# Nanobody substitutions against a peptidase S1 domain-containing protein

The target was a peptidase S1 domain-containing protein from an unclassified Pseudanabaena.

Target sequence: MNRWFALILIFIPMSVAAAEQQKSVPVQFQGEWNSNLKHCGTNLNDSRLILSAAHIQFYESNGPIKAIVTEGQFELALISKLSGEGGNWLSYRQYRLSADRSKLTDVTNENSKFVRYRCPKNSK

Starting nanobody, numbered sequentially along the chain: QVQLQESGGGLVQAGGSLRLTCALSERTFWFAALGWFRQPPGKEREFVASLIPMIDETHYTDSVKGRFTISRDNAENTLYLQMNSLKTEDTAVYYCAAARTLPVRREEAYLYWGQGTQVTVSS

In silico complex, binder last:
Amino acid sequence: MNRWFALILIFIPMSVAAAEQQKSVPVQFQGEWNSNLKHCGTNLNDSRLILSAAHIQFYESNGPIKAIVTEGQFELALISKLSGEGGNWLSYRQYRLSADRSKLTDVTNENSKFVRYRCPKNSK
Amino acid sequence: QVQLQESGGGLVQAGGSLRLTCALSERTFWFAALGWFRQPPGKEREFVASLIPMIDETHYTDSVKGRFTISRDNAENTLYLQMNSLKTEDTAVYYCAAARTLPVRREEAYLYWGQGTQVTVSS
């Protein structure tokens, strides 16, 4: 009794990550970031960034995050309503997280990328 | 490279409607602003409408408010300009543009441009 064995190629569809709106900043992007790790926890330079679930803080401006888009685990775009010395304004920023999650690069301007490093957590 | 391509221009009678389409090479969420500008015959290019895709916020020049609608299709990477109640004054070359910075009304903020599509409104 001869039986035909059909080779069944099971294609598991590989979903390509799409841009997704988020209600809060994913945790891997959150924390304190600085271009100089010696200045973590201080206002000694103007590169300090504190990113939380719904708030962003720069050296001389801060505000609520109005919109969040991610693509996969490492790409983030934000619109924030910042307040500072000159009033308030909408700000758009695009960030890329390194694979080891130690670097957050501002990639908003293709010709002027700016790297920040993850600050160690303080016991606060 | 970011690429933009307009289509849907043509000749239309006053009071008619026309829909412009702009195909983008990137998803709309990765731009701070998308916009439509127009250059009337013998005049400088001027702002028409803009959209901030991430917050779905729109802006219009006064002369087109209530007649023109800017919109987008995220699935198709497409920006639209629906133009209703067209007037002869709307005759221009229409350009789509994209920016990674704000503000949204200033031509100088837009770094990526299409080639333009002619819209001619006859009386």
């Amino acid at each position: 009794m001869n039986r035909w064995f059909a080779l069944i190629l099971i294609f598991i569809p590989m979903s390509v990550a799409a841009a997704e709106q988020q209600k809060s900043v994913p945790v891997q992007f959150q924390g304190e970031w600085n271009s100089n790790l010696k200045h973590c926890g201080t206002n000694l330079n103007d590169s300090r960034l504190i990113l939380s679930a719904a708030h962003i803080q720069f050296y001389e401006s801060n505000g609520p995050i109005k919109a969040i888009v991610t693509e996969g685990q490492f790409e983030l775009a934000l619109i924030s309503k910042l307040s500072g010395e000159g009033g308030n304004w909408l700000s758009y920023r695009q960030y890329r997280l390194s694979a080891d999650r130690s670097k957050l690069t501002d990639v908003t301007n293709e010709n002027s990328k700016f790297v920040r490093y993850r600050c160690p957590k303080n016991s606060k | 490279q970011v690429q933009l391509q307009e289509s849907g221009g043509g000749l239309v009678q006053a009071g008619g409607s026309l829909r412009l389409t702009c195909a983008l090479s990137e998803r709309t969420f990765w731009f701070a602003a998308l916009g439509w500008f127009r250059q009337p015959p013998g005049k400088e290019r001027e702002f028409v409408a803009s959209l901030i895709p991430m917050i779905d916020e729109t802006h219009y020049t006064d002369s087109v408010k209530g007649r023109f609608t800017i919109s987008r299709d995220n699935a198709e990477n497409t920006l639209y300009l629906q133009m209703n109640s067209l007037k002869t004054e709307d005759t221009a070359v229409y350009y789509c543009a994209a920016a990674r910075t704000l503000p949204v009304r200033r031509e100088e903020a837009y770094l990526y441009w299409g080639q333009g599509t002619q819209v001619t409104v006859s009386s």

All structures and changes in binding described here were predicted, not measured.

## Round 1

Arg27Leu in CDR1 removed a salt bridge to target Glu71. Met54Val in CDR2 replaced a side chain lying against target strand residues Ala67 to Val69, Ala77 to Ile79 and Tyr92. The pair was predicted to be strongly deleterious. No reliable pose emerged, so neither substitution could be blamed individually.

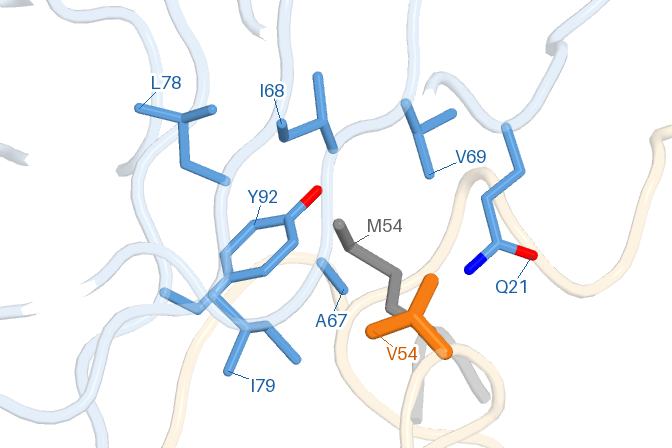
Met54Val near target Val69, Ile79 and Tyr92, with the old side chain gray, the new one orange and target residues blue. Dashes in these pictures mark polar contacts in a single prediction; a bond that most other predictions lack is treated as absent in the text.

## Round 2

In CDR3, Leu102Arg altered a contact with target Leu90, and Tyr112Phe a hydrogen bond to target Glu110. The modelled interface deteriorated. Arg102 found no stable partner and Phe112 only grazed Glu110, although binder Thr101 gained target Thr108 and Asn109. A charged side chain probably suited the nonpolar Leu90 poorly.

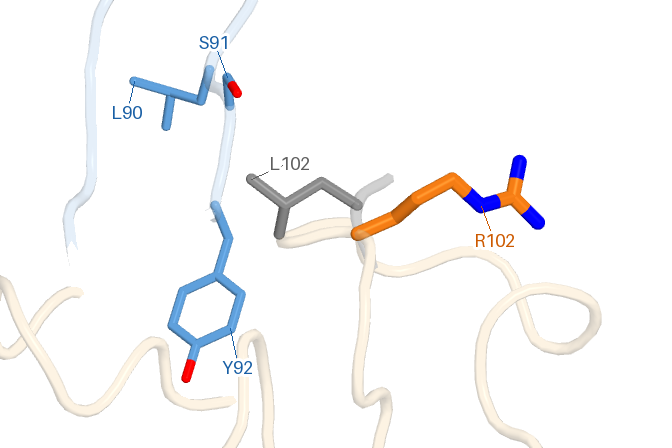
Leu102Arg beside target Leu90, Ser91 and Tyr92.

## Round 3

Phe31Asn, Arg100Ala and Leu102Tyr replaced residues that, respectively, brushed target Tyr92, formed a salt bridge with target Glu110 and rested on target Leu90. The calculation strongly disfavored the set. Without a dependable pose, the cause remained unresolved.

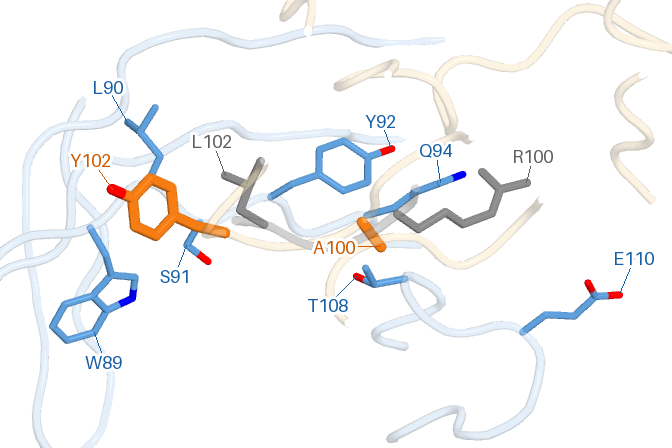
Leu102Tyr and Arg100Ala with target Leu90, Tyr92 and Glu110.

## Round 4

Met54Val, at the broad contact with the target strands, was now paired with Phe31Met, at the marginal contact with target Tyr92. The variant badly underperformed in silico. Met31 remained marginal, while Val54 kept target Ala67, Val69 and Ile79 but lost Ile68, Ala77, Leu78 and Tyr92. Valine was probably too short to span this surface.

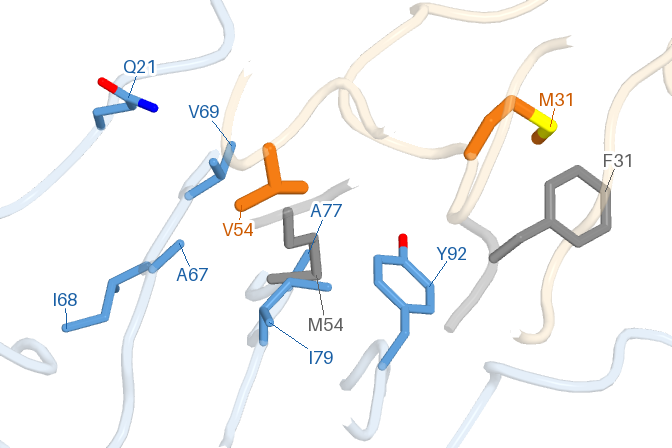
Met54Val and Phe31Met with target Ala67, Val69, Ile79 and Tyr92.

## Round 5

Trp30Met replaced a CDR1 residue that hydrogen-bonded to target Glu71 and lay against Glu75 to Ala77 and Gln94. Ala32Glu altered a contact with target Tyr92. The predicted effect was severely deleterious, and no convincing pose was found. Losing the broad indole ring or placing a charge against Tyr92 could each have been responsible.

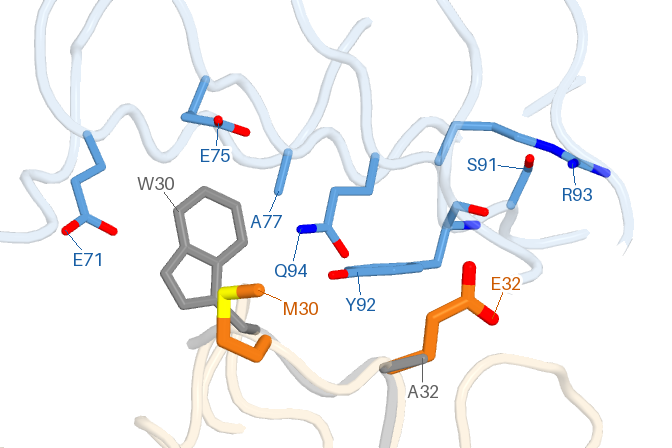
Trp30Met and Ala32Glu laid onto the baseline pose, near target Glu71, Ala77 and Tyr92.

## Round 6

Phe31Tyr added a hydroxyl to the ring skimming target Tyr92, and Met54Ile put a branched side chain at the extensive strand contact. The modelled interface deteriorated sharply. Tyr31 stayed peripheral, and binder Leu102 gained Tyr92. Like valine, Ile54 reached only target Ala67, Val69 and Ile79, suggesting that methionine's length and flexibility mattered beyond its hydrophobicity.

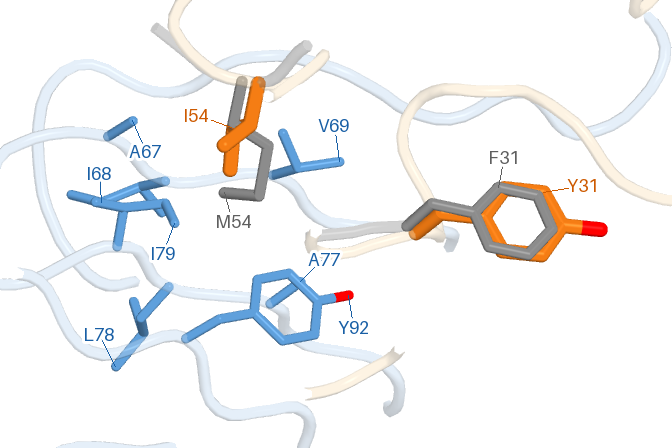
Met54Ile and Phe31Tyr with target Ala67, Val69, Ile79 and Tyr92.

## Round 7

Arg27Asn and Arg100Ile removed the salt bridges to target Glu71 and Glu110, while Phe29Glu replaced a ring resting on target Gln21 and Val69. The calculation heavily disfavored the combination and gave no trustworthy pose. Together the substitutions made the binder more negative near target glutamates, a possible source of repulsion.

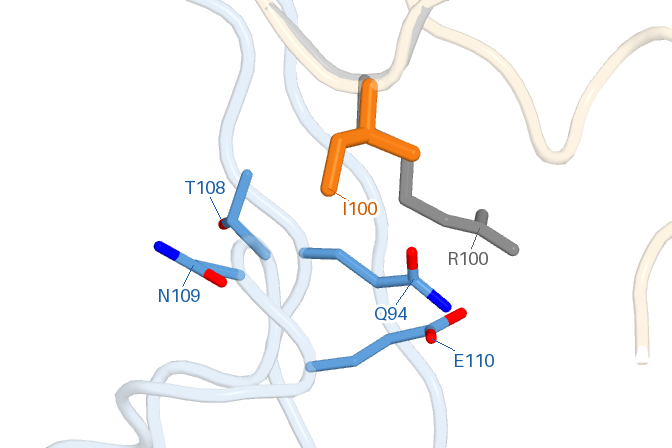
Arg100Ile laid onto the baseline pose, near target Thr108 and Glu110.

## Round 8

Trp30Ser and Met54Trp changed the residues most extensively in contact with the target strands, and Arg100Asn removed the salt bridge to target Glu110. This variant fell far below the baseline in silico and had no credible pose. Serine may have left a gap, and tryptophan may have crowded the site methionine had filled.

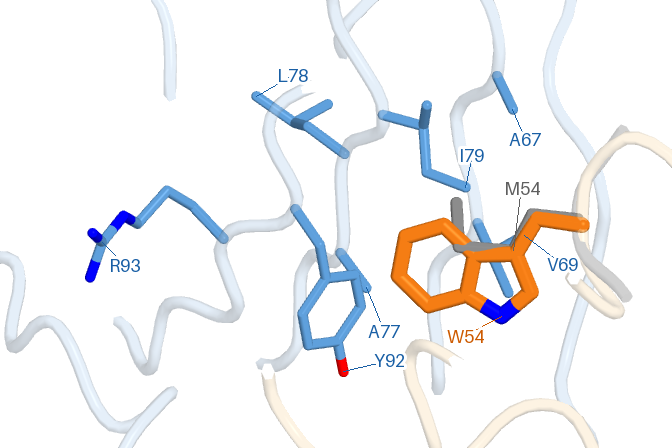
Met54Trp among target Val69, Ala77, Ile79 and Tyr92.

## Round 9

Ile55Leu in CDR2 altered a contact with target Ile79, and Leu102Met one with target Leu90. The pair was predicted to be beneficial and became the baseline. Leu55 kept Ile79, Met102 touched both Leu90 and Ile79, and binder Arg100 gained target Tyr92. Methionine's reach plausibly helped cover this hydrophobic patch, though neither substitution was tested alone.

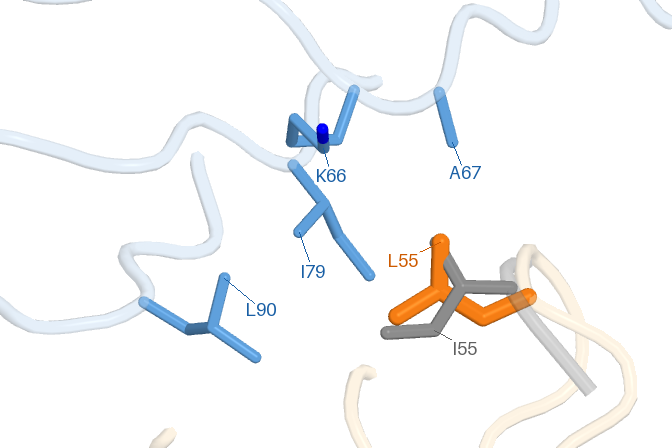
Ile55Leu with target Lys66, Ala67, Ile79 and Leu90.

## Round 10

Ala32Leu and Leu55Phe enlarged side chains that touched target Tyr92 and Ile79, respectively. The modelled interface deteriorated greatly. Yet Leu32 added Ile79, and Phe55 added target Lys66 and Ala67. The contacts did not explain the result, although the extra bulk may have strained the fit.

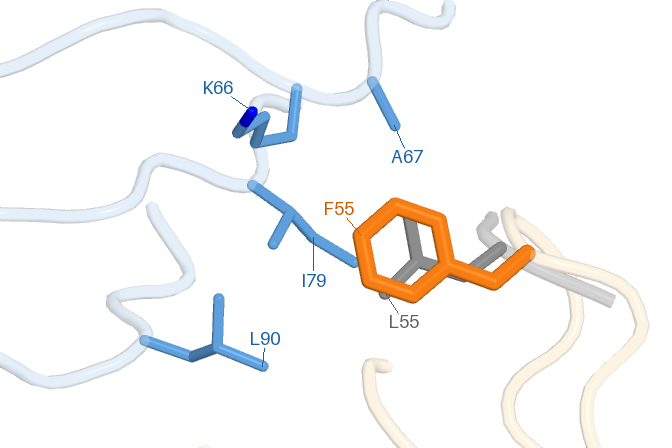
Leu55Phe with target Lys66, Ala67 and Ile79.

## Round 11

Phe29Tyr modified the ring lying on target Ala19, Gln21 and Val69, and Ala99Thr changed a CDR3 residue with no persistent target contact. The calculation favored the pair, which was carried forward. Tyr29 kept those neighbors and gained a backbone hydrogen bond with target Tyr92, while binder Arg100 lost a hydrogen bond to target Gln94. Thr99 stayed out of contact. The new bond may have helped, but an indirect effect of threonine was also possible.

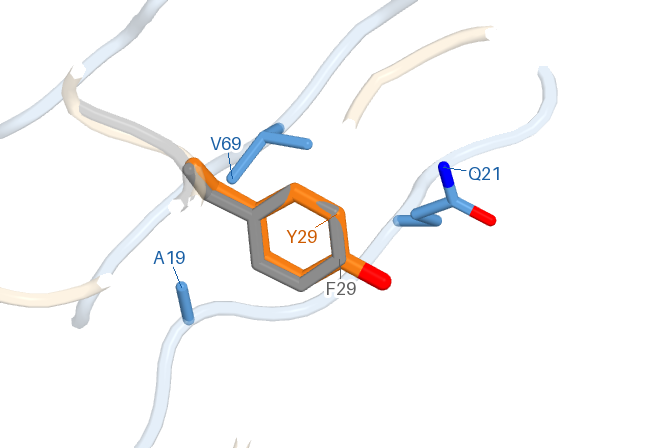
Phe29Tyr with target Ala19, Gln21 and Val69.

## Round 12

Arg27Gly removed a side chain that engaged target Glu71 and the Ala17 backbone. Tyr29Asn replaced the ring on target Ala19, Gln21 and Val69, and Phe31Leu changed the slight contact with target Tyr92. The variant underperformed in silico. Gly27 had no lasting contact, Asn29 barely reached the target, and Leu31 stayed marginal. Binder Trp30 gained target Ala19 and Thr70, but this apparently did not offset the losses.

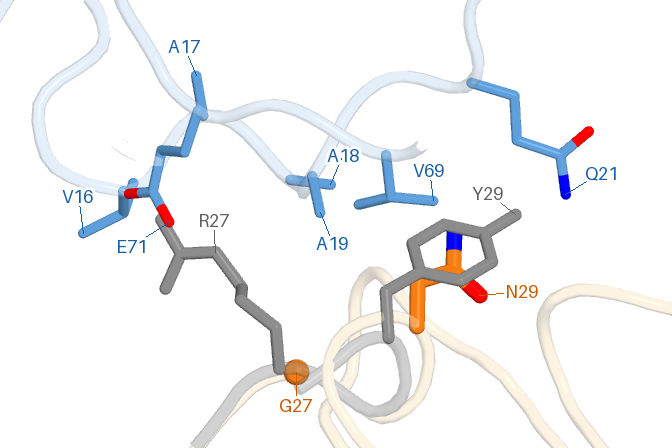
Tyr29Asn and Arg27Gly with target Ala17, Ala19, Val69 and Glu71.

## Round 13

Phe31Gly removed the ring grazing target Tyr92. Arg100Lys replaced a residue that lay on target Tyr92 and Thr108 and paired with Glu110. The predicted effect was deleterious. Gly31 made a backbone hydrogen bond with Tyr92, and Lys100 exchanged the salt bridge for a bond to the Thr108 backbone. Binder Tyr29 lost target Gln21. Glycine may have loosened CDR1, but the contacts gave no clear explanation.

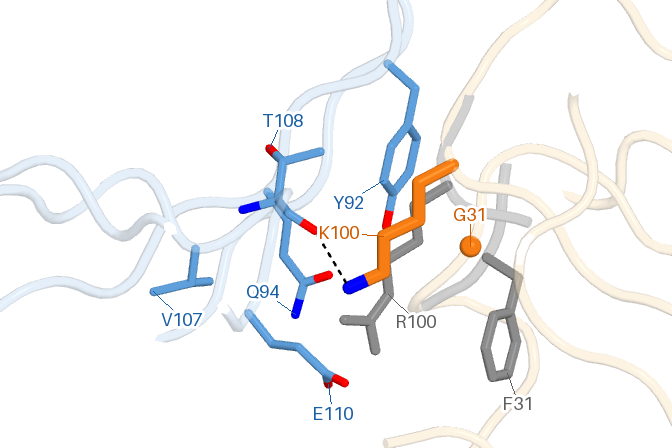
Arg100Lys and Phe31Gly with target Tyr92, Thr108 and Glu110.

## Round 14

Arg27Lys, Tyr29Met and Arg100Trp altered the salt bridge to target Glu71, the ring contact around target Val69, and the salt bridge to target Glu110, respectively. The calculation disfavored them. Lys27 preserved its salt bridge, and Trp100 retained only target Tyr92. Met29 lost target Ala19 and the backbone bond with Tyr92, consistent with a preference for an aromatic residue there.

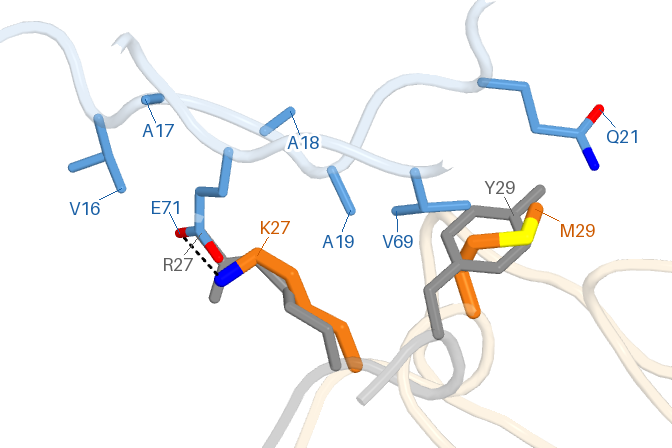
Tyr29Met and Arg27Lys with target Ala19, Gln21, Val69 and Glu71.

## Round 15

Arg27Ile and Arg100Lys replaced the arginines paired with target Glu71 and Glu110, and Tyr112Phe removed the hydroxyl bonded to Glu110. This variant outperformed the baseline in silico and replaced it. Ile27 only brushed target Ala19, Phe112 had no steady partner, and Lys100 hydrogen-bonded to target Gln94. Binder Phe31 gained a backbone hydrogen bond with target Tyr92.

The salt bridges thus appeared dispensable, perhaps because exposed ion pairs compete with water. Lys100 and Phe112 had each appeared in a disfavored variant, showing how hard it is to judge a substitution apart from its companions.

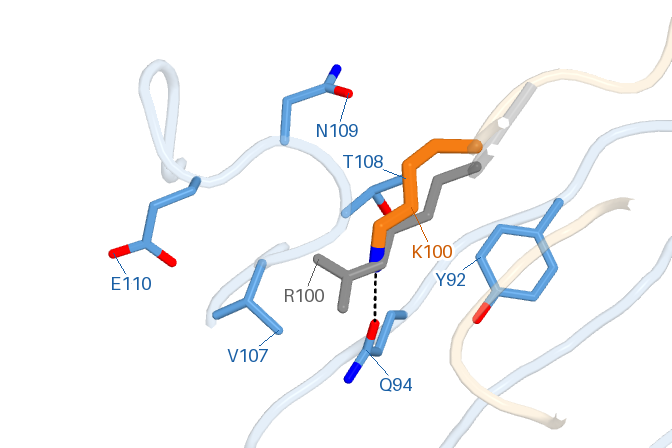
Arg100Lys with target Tyr92, Gln94 and Glu110.

## Round 16

Tyr29Leu replaced the ring on target Ala19 and Val69, and Met102Ser shortened a side chain spanning target Ile79 and Leu90 to Tyr92. The pair was predicted to be highly deleterious. Leu29 kept only Val69, Ser102 lost steady contact, and binder residues 29 and 31 lost their backbone bonds with Tyr92. New contacts from binder Trp30 and Pro103 apparently could not replace the lost packing.

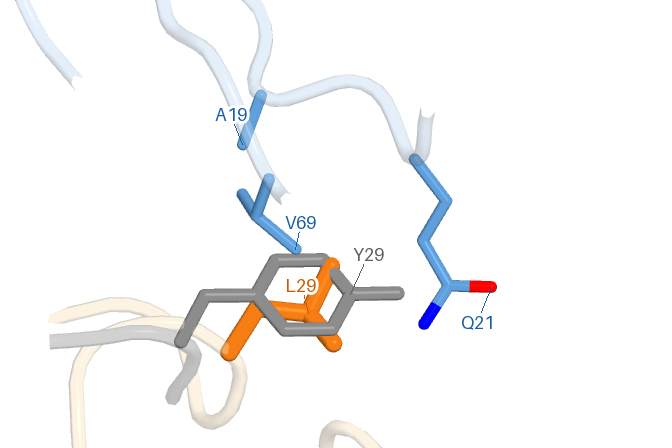
Tyr29Leu with target Ala19, Gln21 and Val69.

## Round 17

Phe31Arg changed a residue whose backbone bonded with target Tyr92. In CDR2, Pro53Val altered a faint contact with target Gln21, and Leu55Tyr a contact with target Lys66 and Ile79. The calculation strongly disfavored the set, yielding no reliable pose. Losing proline may have reshaped the loop, and tyrosine may have been too bulky.

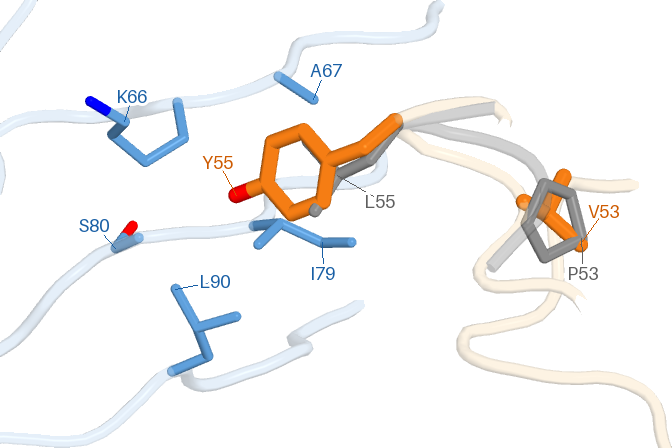
Leu55Tyr and Pro53Val laid onto the baseline pose, near target Lys66, Ala67 and Ile79.

## Round 18

Ile52Asn changed a CDR2 residue that barely met target Ile79, and Leu55Met one resting on target Lys66 and Ile79. The variant underperformed by a wide margin in silico, with no dependable pose. Ile52 may have supported the loop's shape, but its role could not be separated from that of Leu55.

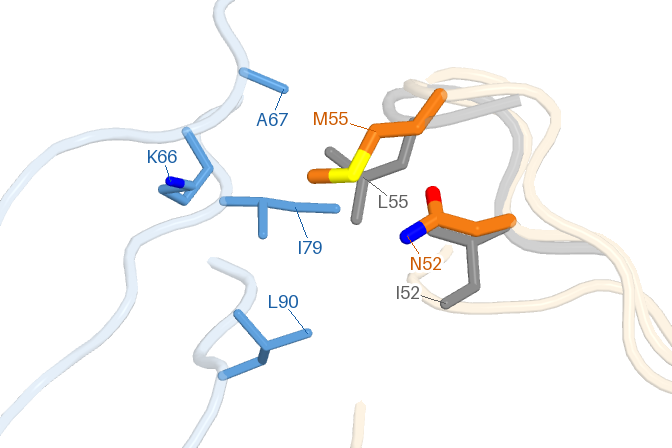
Leu55Met and Ile52Asn laid onto the baseline pose, near target Lys66 and Ile79.

## What the predictions favor

The best design came from round 15 and carried Arg27Ile, Phe29Tyr, Ile55Leu, Ala99Thr, Arg100Lys, Leu102Met and Tyr112Phe. It far outperformed the starting nanobody in silico, and its interface was modelled with confidence.

Final sequence: QVQLQESGGGLVQAGGSLRLTCALSEITYWFAALGWFRQPPGKEREFVASLIPMLDETHYTDSVKGRFTISRDNAENTLYLQMNSLKTEDTAVYYCAATKTMPVRREEAYLFWGQGTQVTVSS

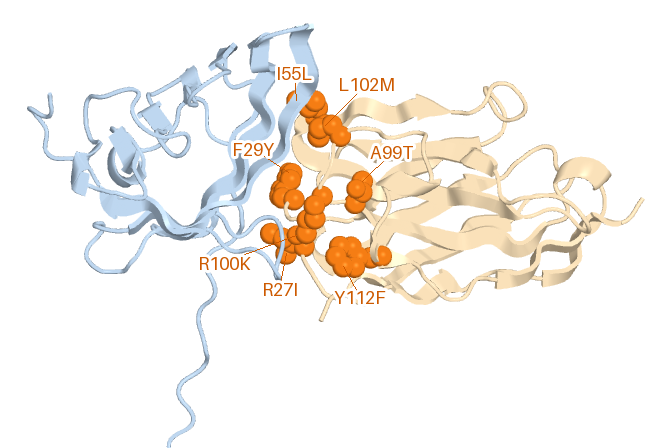
The final complex, with the target pale blue, the binder pale orange and side chains differing from the start as orange spheres.

The predictions favored close coverage of the target's largely hydrophobic strand surface around Val69, Ala77, Ile79, Leu90 and Tyr92. In the binder, this meant long, flexible methionines at 54 and 102, leucine at 55, tyrosine at 29, tryptophan at 30 and a small alanine at 32. Backbone hydrogen bonds joined binder residues 29 to 31 to target Tyr92, and binder Lys100 supplied a polar contact with target Gln94. Salt bridges to target Glu71 and Glu110 were not required.

Because substitutions always came in groups, these preferences remained inferences. The calculations argued against branched or bulky replacements for binder Met54, replacing Trp30, nonaromatic residues at 29, larger residues at 32, aromatic rings at 55, and charged or small polar residues at 102.